Scientist: A proline sits between a cysteine and a tyrosine at this site on our target, a UPF0033 domain-containing protein from unclassified Candidatus Altiarchaeales.

The target is: MVISKEFGFQGQICPYPMVNTMKTIKEYYEKMKSGEIADEEVRLAFLVDHMPAVDSVPEEIEKRGHGFRVMKAKGKSLWRIDIQLLKSKMKGD

The starting minibinder is: SLSDKEAIEILEKIARIYQAFLDSAEKNDFSLKELISTAEKMAALFEIAERAAKSSKSKRAKEILELIKRIFGRYMLVVLRKIQDEN

Modelled complex:
């Protein structure tokens, strides 16, 4: 089973987009590990438009998942962070 | 608009403030709420720094803005790691 979820944090002012992104990733990770979410793969996307510390945030967020991509909309202050969580890689954490 | 000298002075002040916040966060065990409160102040200062750097053609102003970004990023790592450590 694969689910995809998108979270729109546009309009939130730093640090809240990144705080809420990290909290959401942690929530899904723990629910997949516990079995509360039965899906084998969860894909999370976060839309943010206020991210002054972009370089450091991708590094820390990348460590919390198994797949990771950041994209910036052309000509806009709009970022999309995609994170993949794989239950098979959560080995008794 | 700001002169290059005025922009650099603003940027240097903000960089010093940022460095003090980072040093304090790395030396102390602040709560998540306290860390977020300071990050809000840093974000407000960043808008001022961005505006100052944008008003200047100076290479130095752009270099200081990049330093400010790096310090803010390191501070945000403290915040995000604190989130991970909370149950």
């Amino acid at each position: 089973m694969v689910i995809s979820k998108e979270f729109g944090f546009q309009g939130q002012i730093c640090p809240y987009p990144m705080v809420n992104t990290m909290k959401t990733i942690k929530e899904y990770y723990e629910k997949m590990k516990s079995g509360e979410i039965a899906d084998e793969e969860v894909r999370l996307a976060f839309l943010v438009d206020h991210m002054p510390a972009v370089d450091s945030v991708p590094e820390e967020i990348e460590k919390r998942g198994h797949g990771f991509r950041v994209m910036k909309a052309k000509g806009k202050s709009l970022w999309r962070i995609d994170i993949q969580l794989l239950k098979s890689k959560m080995k008794g954490d | 608009s700001l002169s290059d000298k005025e922009a650099i002075e603003i940027l240097e002040k903000i960089a010093r403030i940022y460095q003090a916040f980072l040093d304090s966060a790395e030396k102390n065990d602040f709560s998540l709420k306290e860390l977020i409160s300071t990050a809000e102040k840093m974000a407000a200062l960043f808008e001022i720094a961005e505006r100052a750097a944008k008003s200047s053609k100076s290479k130095r102003a752009k270099e200081i803005l990049e330093l400010i970004k790096r310090i803010f990023g390191r501070y945000m790592l403290v915040v995000l790691r604190k989130i991970q450590d909370e149950n």

Colleague: None of these binders has been made or assayed, so structures and outcomes alike are predictions. That proline is the target's Pro15, and the binder's second and third helices cover it and the helices nearby. Mutations are always in the binder, and the partners I name for them belong to the target.

Scientist: What does Leu77Arg + Asp85Asn do? In the third helix, Leu77 rests on Ser56 and Glu60, while Asp85 grazes Lys26.

Colleague: Predicted affinity increases, and this becomes the working design. Arg77 lies against Glu60, and Asn85 has no lasting partner. A positive charge may suit that acidic patch, though neither mutation can be credited alone.

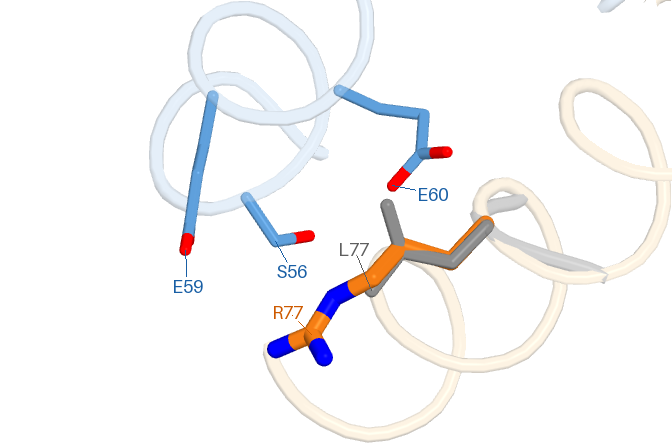
Leu77Arg beside target Ser56, Glu59 and Glu60, with the old side chain gray, the new one orange and target residues blue. These views use one predicted model apiece and draw its polar contacts as dashes; the text goes by what most predictions agree on, which may be fewer bonds.

Scientist: And Phe46His + Glu86Tyr? Phe46 meets Pro52 from the second helix, and loop residue Glu86 has a backbone hydrogen bond to Lys26.

Colleague: Predicted binding is far weaker. Neither replacement holds a contact, and binder Glu40 and Leu80 lose packing too. Removing a nonpolar ring from the proline may be part of the cost.

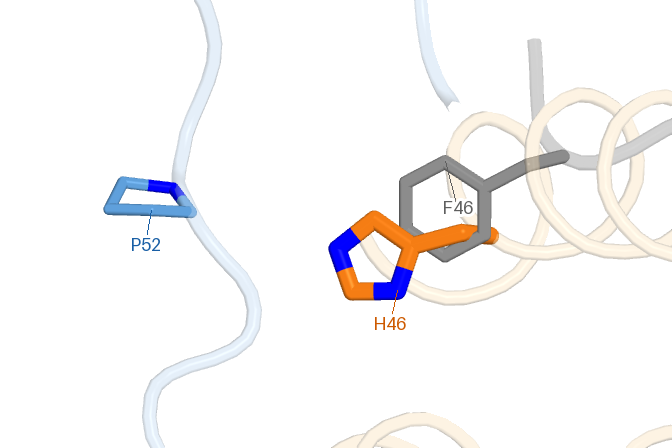
Phe46His beside target Pro52.

Scientist: What about Leu32His + Ile83Leu? Leu32, in the second helix, brushes Lys23. Ile83, in the third, sits against Val19, Met22 and Lys23, with a backbone hydrogen bond to Lys26.

Colleague: The pair is predicted to be very harmful. The binder cannot be placed reliably, so there are no contacts to explain why.

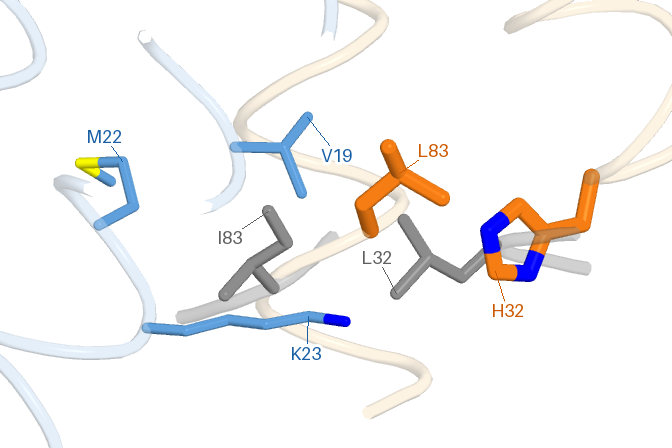
Leu32His + Ile83Leu with target Val19, Met22 and Lys23.

Scientist: Ile36, in the second helix, touches Tyr16 and Val19. How does Ile36Leu fare?

Colleague: Predicted affinity decreases. Leucine meets Pro15 instead, suggesting that its different branching fits the original partners less well.

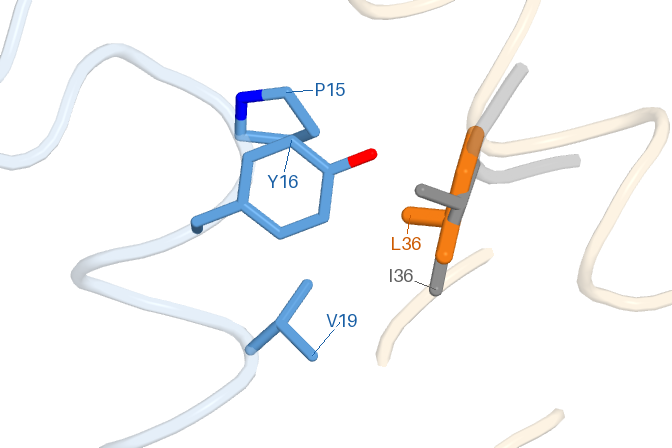
Ile36Leu near target Pro15, Tyr16 and Val19.

Scientist: Take Arg77Ile + Ile83Val, changing the residue on Glu60 and the one spanning Val19, Met22 and Lys23.

Colleague: That is predicted to be harmless, but offers no gain and isn't kept. Ile77 touches Ser56 and Glu60, while the shorter Val83 gives up only Val19. Both may be tolerated, or their effects may cancel.

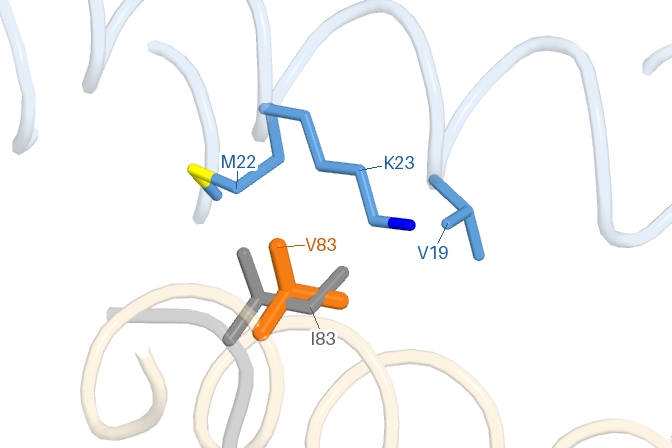
Ile83Val with target Val19, Met22 and Lys23.

Scientist: In the third helix, Phe72 covers Cys14 and Pro52, and Met76 lies on Pro15. What happens with Phe72Met + Met76Ile?

Colleague: Predicted affinity falls sharply, and no dependable bound arrangement emerges. These target loops may need a flat ring, a flexible unbranched chain, or both.

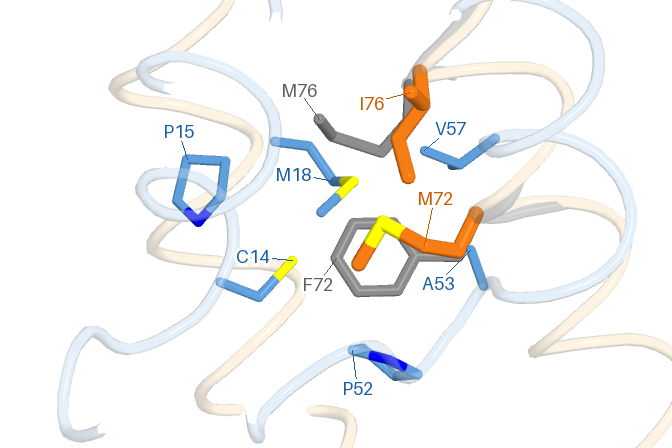
Phe72Met + Met76Ile overlaid on the earlier pose, near target Cys14, Pro15 and Pro52.

Scientist: And Met76Phe alone, at that Pro15 contact?

Colleague: Binding is predicted to be much weaker. The binder sits differently, with Phe76 against the target's Met18, Thr21, Met22, Met51 and Ile81. The rigid ring probably cannot fit where methionine does.

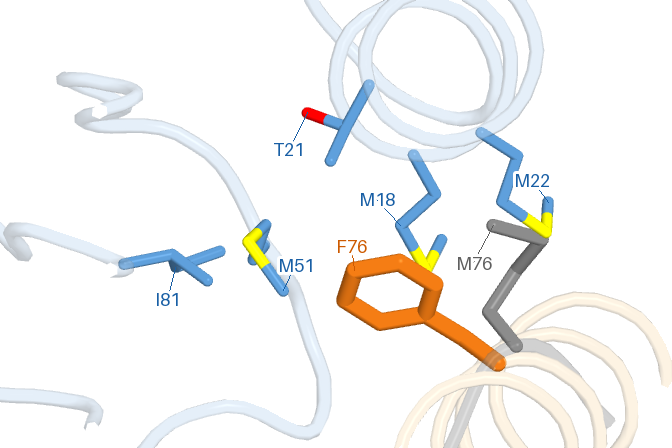
Met76Phe with the old binder overlaid on the new pose, among target Met18, Thr21, Met22, Met51 and Ile81.

Scientist: Glu40, in the second helix, starts out against Pro15 and Tyr16, hydrogen bonding to the tyrosine. What does Glu40Leu do?

Colleague: It is predicted to be very harmful, leaving the binder's placement uncertain. My inference is that this position needs a polar side chain.

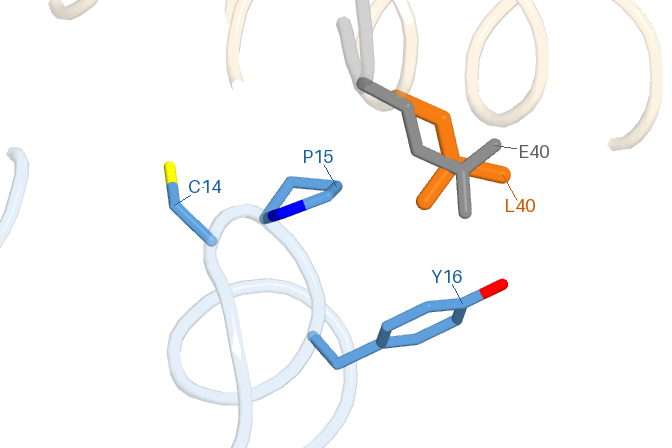
Glu40Leu beside target Cys14, Pro15 and Tyr16.

Scientist: How about Arg77Tyr + Leu80Lys? Arg77 touches Glu60, and Leu80, a turn along, nestles among Met18, Met22, Glu60 and Ile61.

Colleague: Predicted affinity decreases greatly. Tyr77 meets Ser56, and Lys80 retains only Met22. Binder Arg81 loses its salt bridge to Glu60, and binder Phe46 leaves Pro52. Placing a charge in a largely nonpolar hollow is a plausible cause, though the tyrosine may contribute.

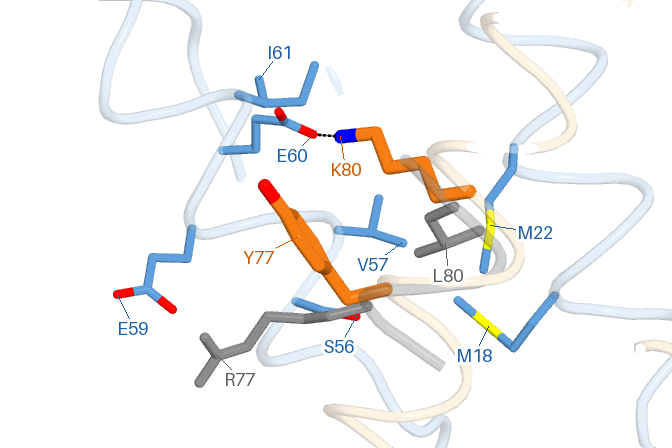
Arg77Tyr + Leu80Lys with target Met18, Met22, Ser56, Glu60 and Ile61.

Scientist: Gln84, near the end of the third helix, leans on Arg64. What comes of Gln84Trp?

Colleague: Predicted binding is stronger, and the mutation joins the working design. Trp84 contacts Met22, Ile25, Lys26, Tyr29 and Arg64, with a backbone hydrogen bond to Lys26. Binder Arg77 also gains a salt bridge to Glu59. The broad indole likely covers surface between the target's helices that glutamine leaves open.

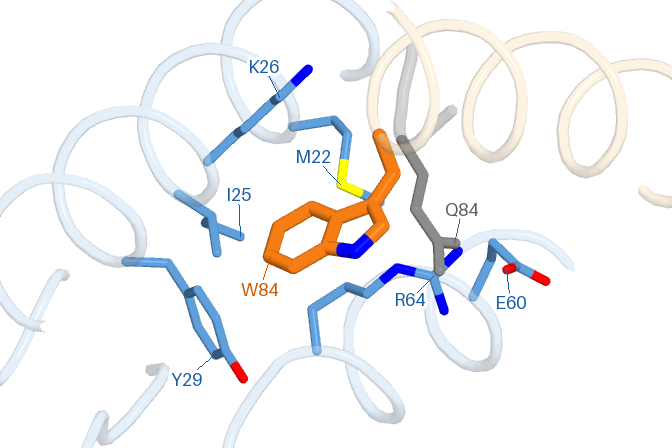
Gln84Trp among target Met22, Ile25, Lys26, Tyr29 and Arg64.

Scientist: With Trp84 in place, what does Ile36Leu do at the Tyr16 and Val19 contact?

Colleague: Predicted affinity is about unchanged, and isoleucine stays. Leu36 only skims Pro15, Tyr16 and Val19. Those contacts don't explain why the swap now costs less.

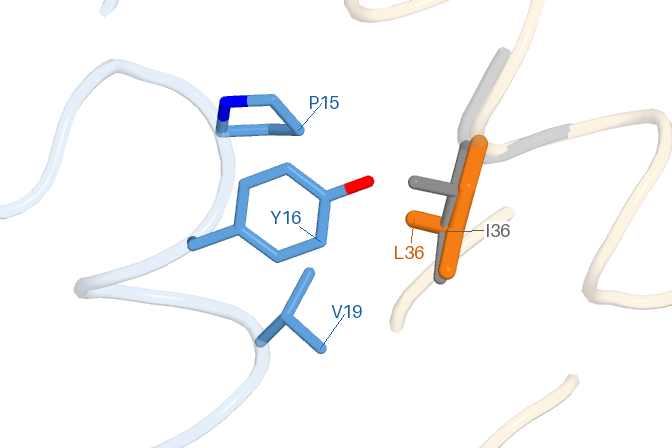
Ile36Leu beside target Pro15, Tyr16 and Val19.

Scientist: Consider Arg77Asp + Ile83Leu. Arg77 pairs with Glu59 and touches Glu60, while Ile83 still meets Val19, Met22, Lys23 and Lys26.

Colleague: This mutant is predicted to be harmful. Leu83 keeps those partners and Asp77 hydrogen bonds to Ser56, but binder Arg81 loses its Glu60 salt bridge, and binder Trp84 trades Arg64 for Glu60. I suspect repulsion between aspartate and the target's glutamates, without ruling out the leucine.

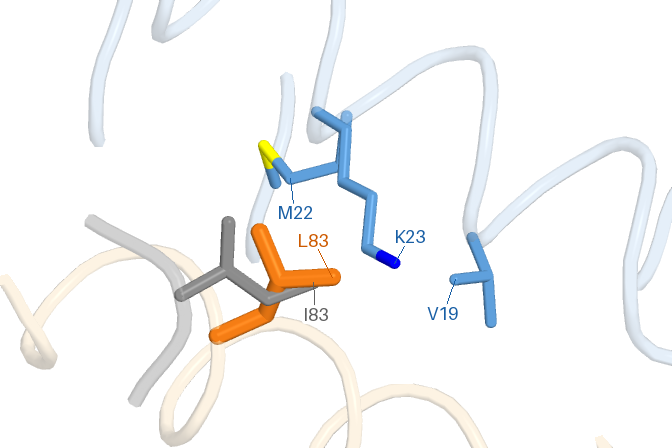
Ile83Leu with target Val19, Met22 and Lys23.

Scientist: Ala39, in the second helix, sits against Pro15. What about Ala39Tyr?

Colleague: Predicted affinity drops steeply. Tyr39 reaches Cys14 as well as Pro15, but binder Ala43 and Phe72 lose Cys14, and binder Glu40 stops packing against Tyr16. The ring seems to crowd out its neighbours.

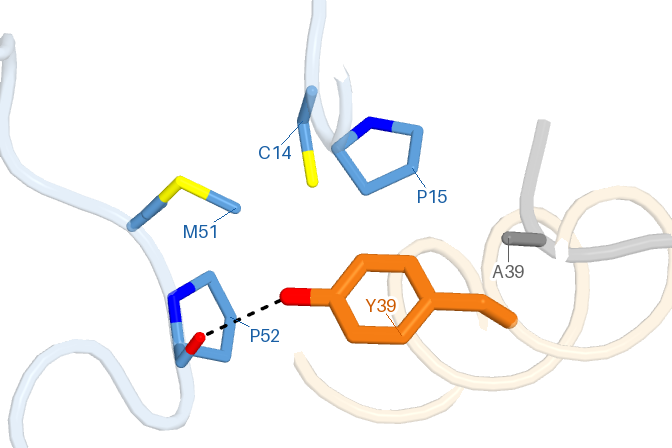
Ala39Tyr near target Cys14, Pro15, Met51 and Pro52.

Scientist: And Ala39Tyr + Glu47Asp, which also shortens a second-helix residue that brushes His50?

Colleague: Again, predicted binding is far weaker. Tyr39 touches Cys14 and Pro15, and Asp47 has no stable partner. Binder Ile36 moves from Val19 to Pro15, and binder Glu40 lets go of Tyr16. The crowding apparently persists.

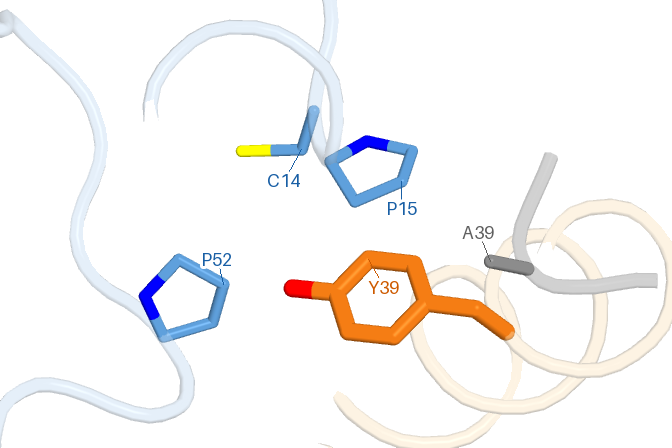
Ala39Tyr with target Cys14, Pro15 and Pro52.

Scientist: What of Ala39Phe + Ile83Ala, enlarging the residue on Pro15 and trimming the one on Val19, Met22 and Lys23?

Colleague: Together they are predicted to be very harmful. The binder shifts, with Phe39 on Cys14 and Pro15, Ala83 holding only Val19, and its Glu40 parted from Tyr16. That fits a shortage of room at position 39, although lost packing at 83 may also matter.

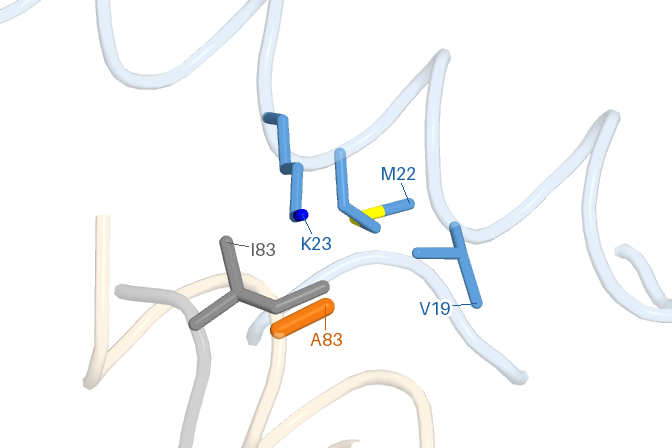
Ile83Ala beside target Val19, Met22 and Lys23.

Scientist: How does Gly73Thr + Arg77His fare? Gly73, in the third helix, scarcely reaches Ser56 and Val57, and Arg77 engages Glu59 and Glu60.

Colleague: The pair is predicted to be helpful, and both enter the working design. Thr73 rests on Ala53. His77 lies against Ser56, Glu59 and Glu60, hydrogen bonding to both glutamates. Binder Phe72 gains Ala53, and binder Met76 gains Met18. A closer fit may be responsible, but the mutations' shares can't be separated.

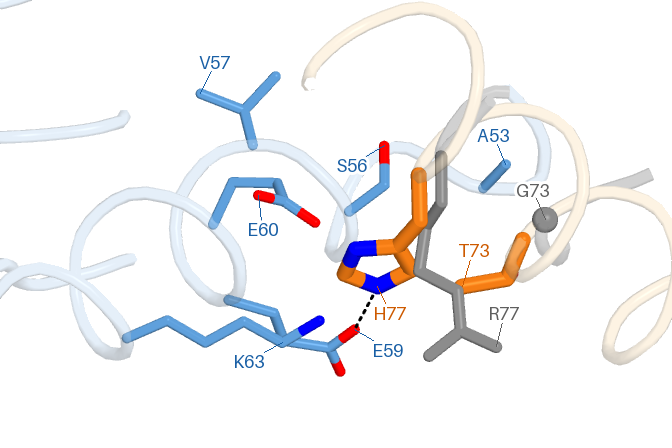
Gly73Thr + Arg77His with target Ala53, Ser56, Val57, Glu59 and Glu60.

Scientist: And Glu40Gln + Glu86Gln? Glu40 hydrogen bonds to Tyr16, and Glu86 has its backbone bond to Lys26.

Colleague: Predicted binding hardly changes, so the working design stands. Gln86 keeps the backbone bond, while Gln40 only grazes Cys14, Pro15 and Tyr16. Given the leucine result, polarity at 40 may matter more than charge or that particular hydrogen bond.

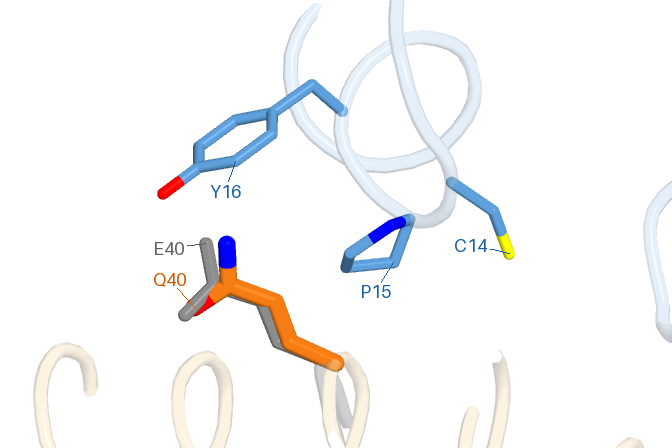
Glu40Gln near target Cys14, Pro15 and Tyr16.

Scientist: What does Phe72Pro + Leu80Ile do? Phe72 now covers Cys14, Pro52 and Ala53, and Leu80 meets Met22, Ser56, Val57 and Glu60.

Colleague: There is a large decrease in predicted affinity. Pro72 makes no lasting contact, Ile80 meets Met22, Val54 and Pro58, and binder Phe46 and Met76 lose packing. Proline removes the ring and may distort the helix, though its effect isn't isolated.

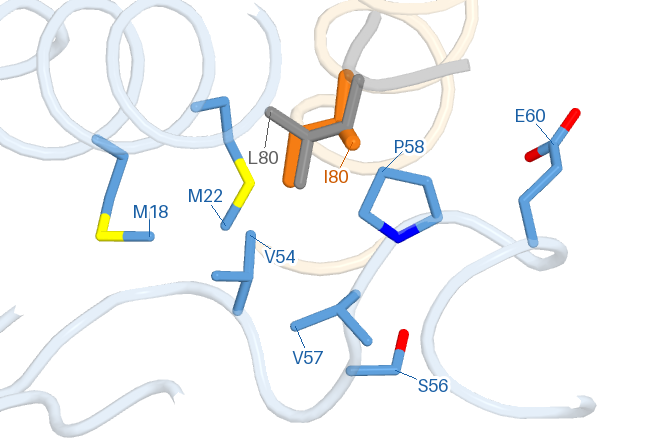
Leu80Ile among target Met22, Val54, Ser56, Val57, Pro58 and Glu60.

Scientist: Which design comes out best overall?

Colleague: The one carrying Gly73Thr + Leu77His + Gln84Trp + Asp85Asn relative to the start. Its predicted binding is far stronger than the starting design's, and its interface is modelled with confidence.

Its sequence is: SLSDKEAIEILEKIARIYQAFLDSAEKNDFSLKELISTAEKMAALFEIAERAAKSSKSKRAKEILELIKRIFTRYMHVVLRKIWNEN

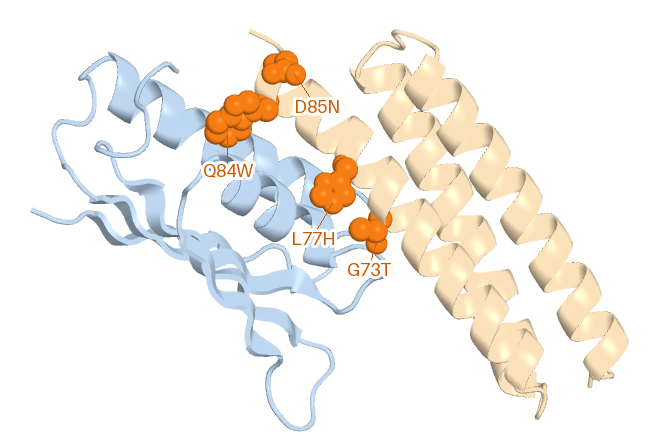
The whole final complex, with the target pale blue, the binder pale orange and side chains that differ from the start as orange spheres.

Scientist: So what does this target want from a binder?

Colleague: Around the target's Cys14, Pro15 and Pro52, the predictions favor close nonpolar packing: small alanines at binder positions 39 and 43, phenylalanines at 46 and 72, and flexible methionine at 76. Beside target Tyr16, they favor isoleucine at 36 and a polar residue at 40.

Along the target's helices, they favor the binder's hydrophobic Leu80 and Ile83, with tryptophan at 84 reaching toward Tyr29. The acidic Glu59 and Glu60 suit the binder's hydrogen-bonding His77 and positive Arg81, with its Thr73 nearby on Ala53.

The predictions argue against aromatic rings at 39 or 76 and leucine at 40. Proline at 72, aspartate at 77 and lysine at 80 also look best avoided, though that evidence comes only from paired mutations.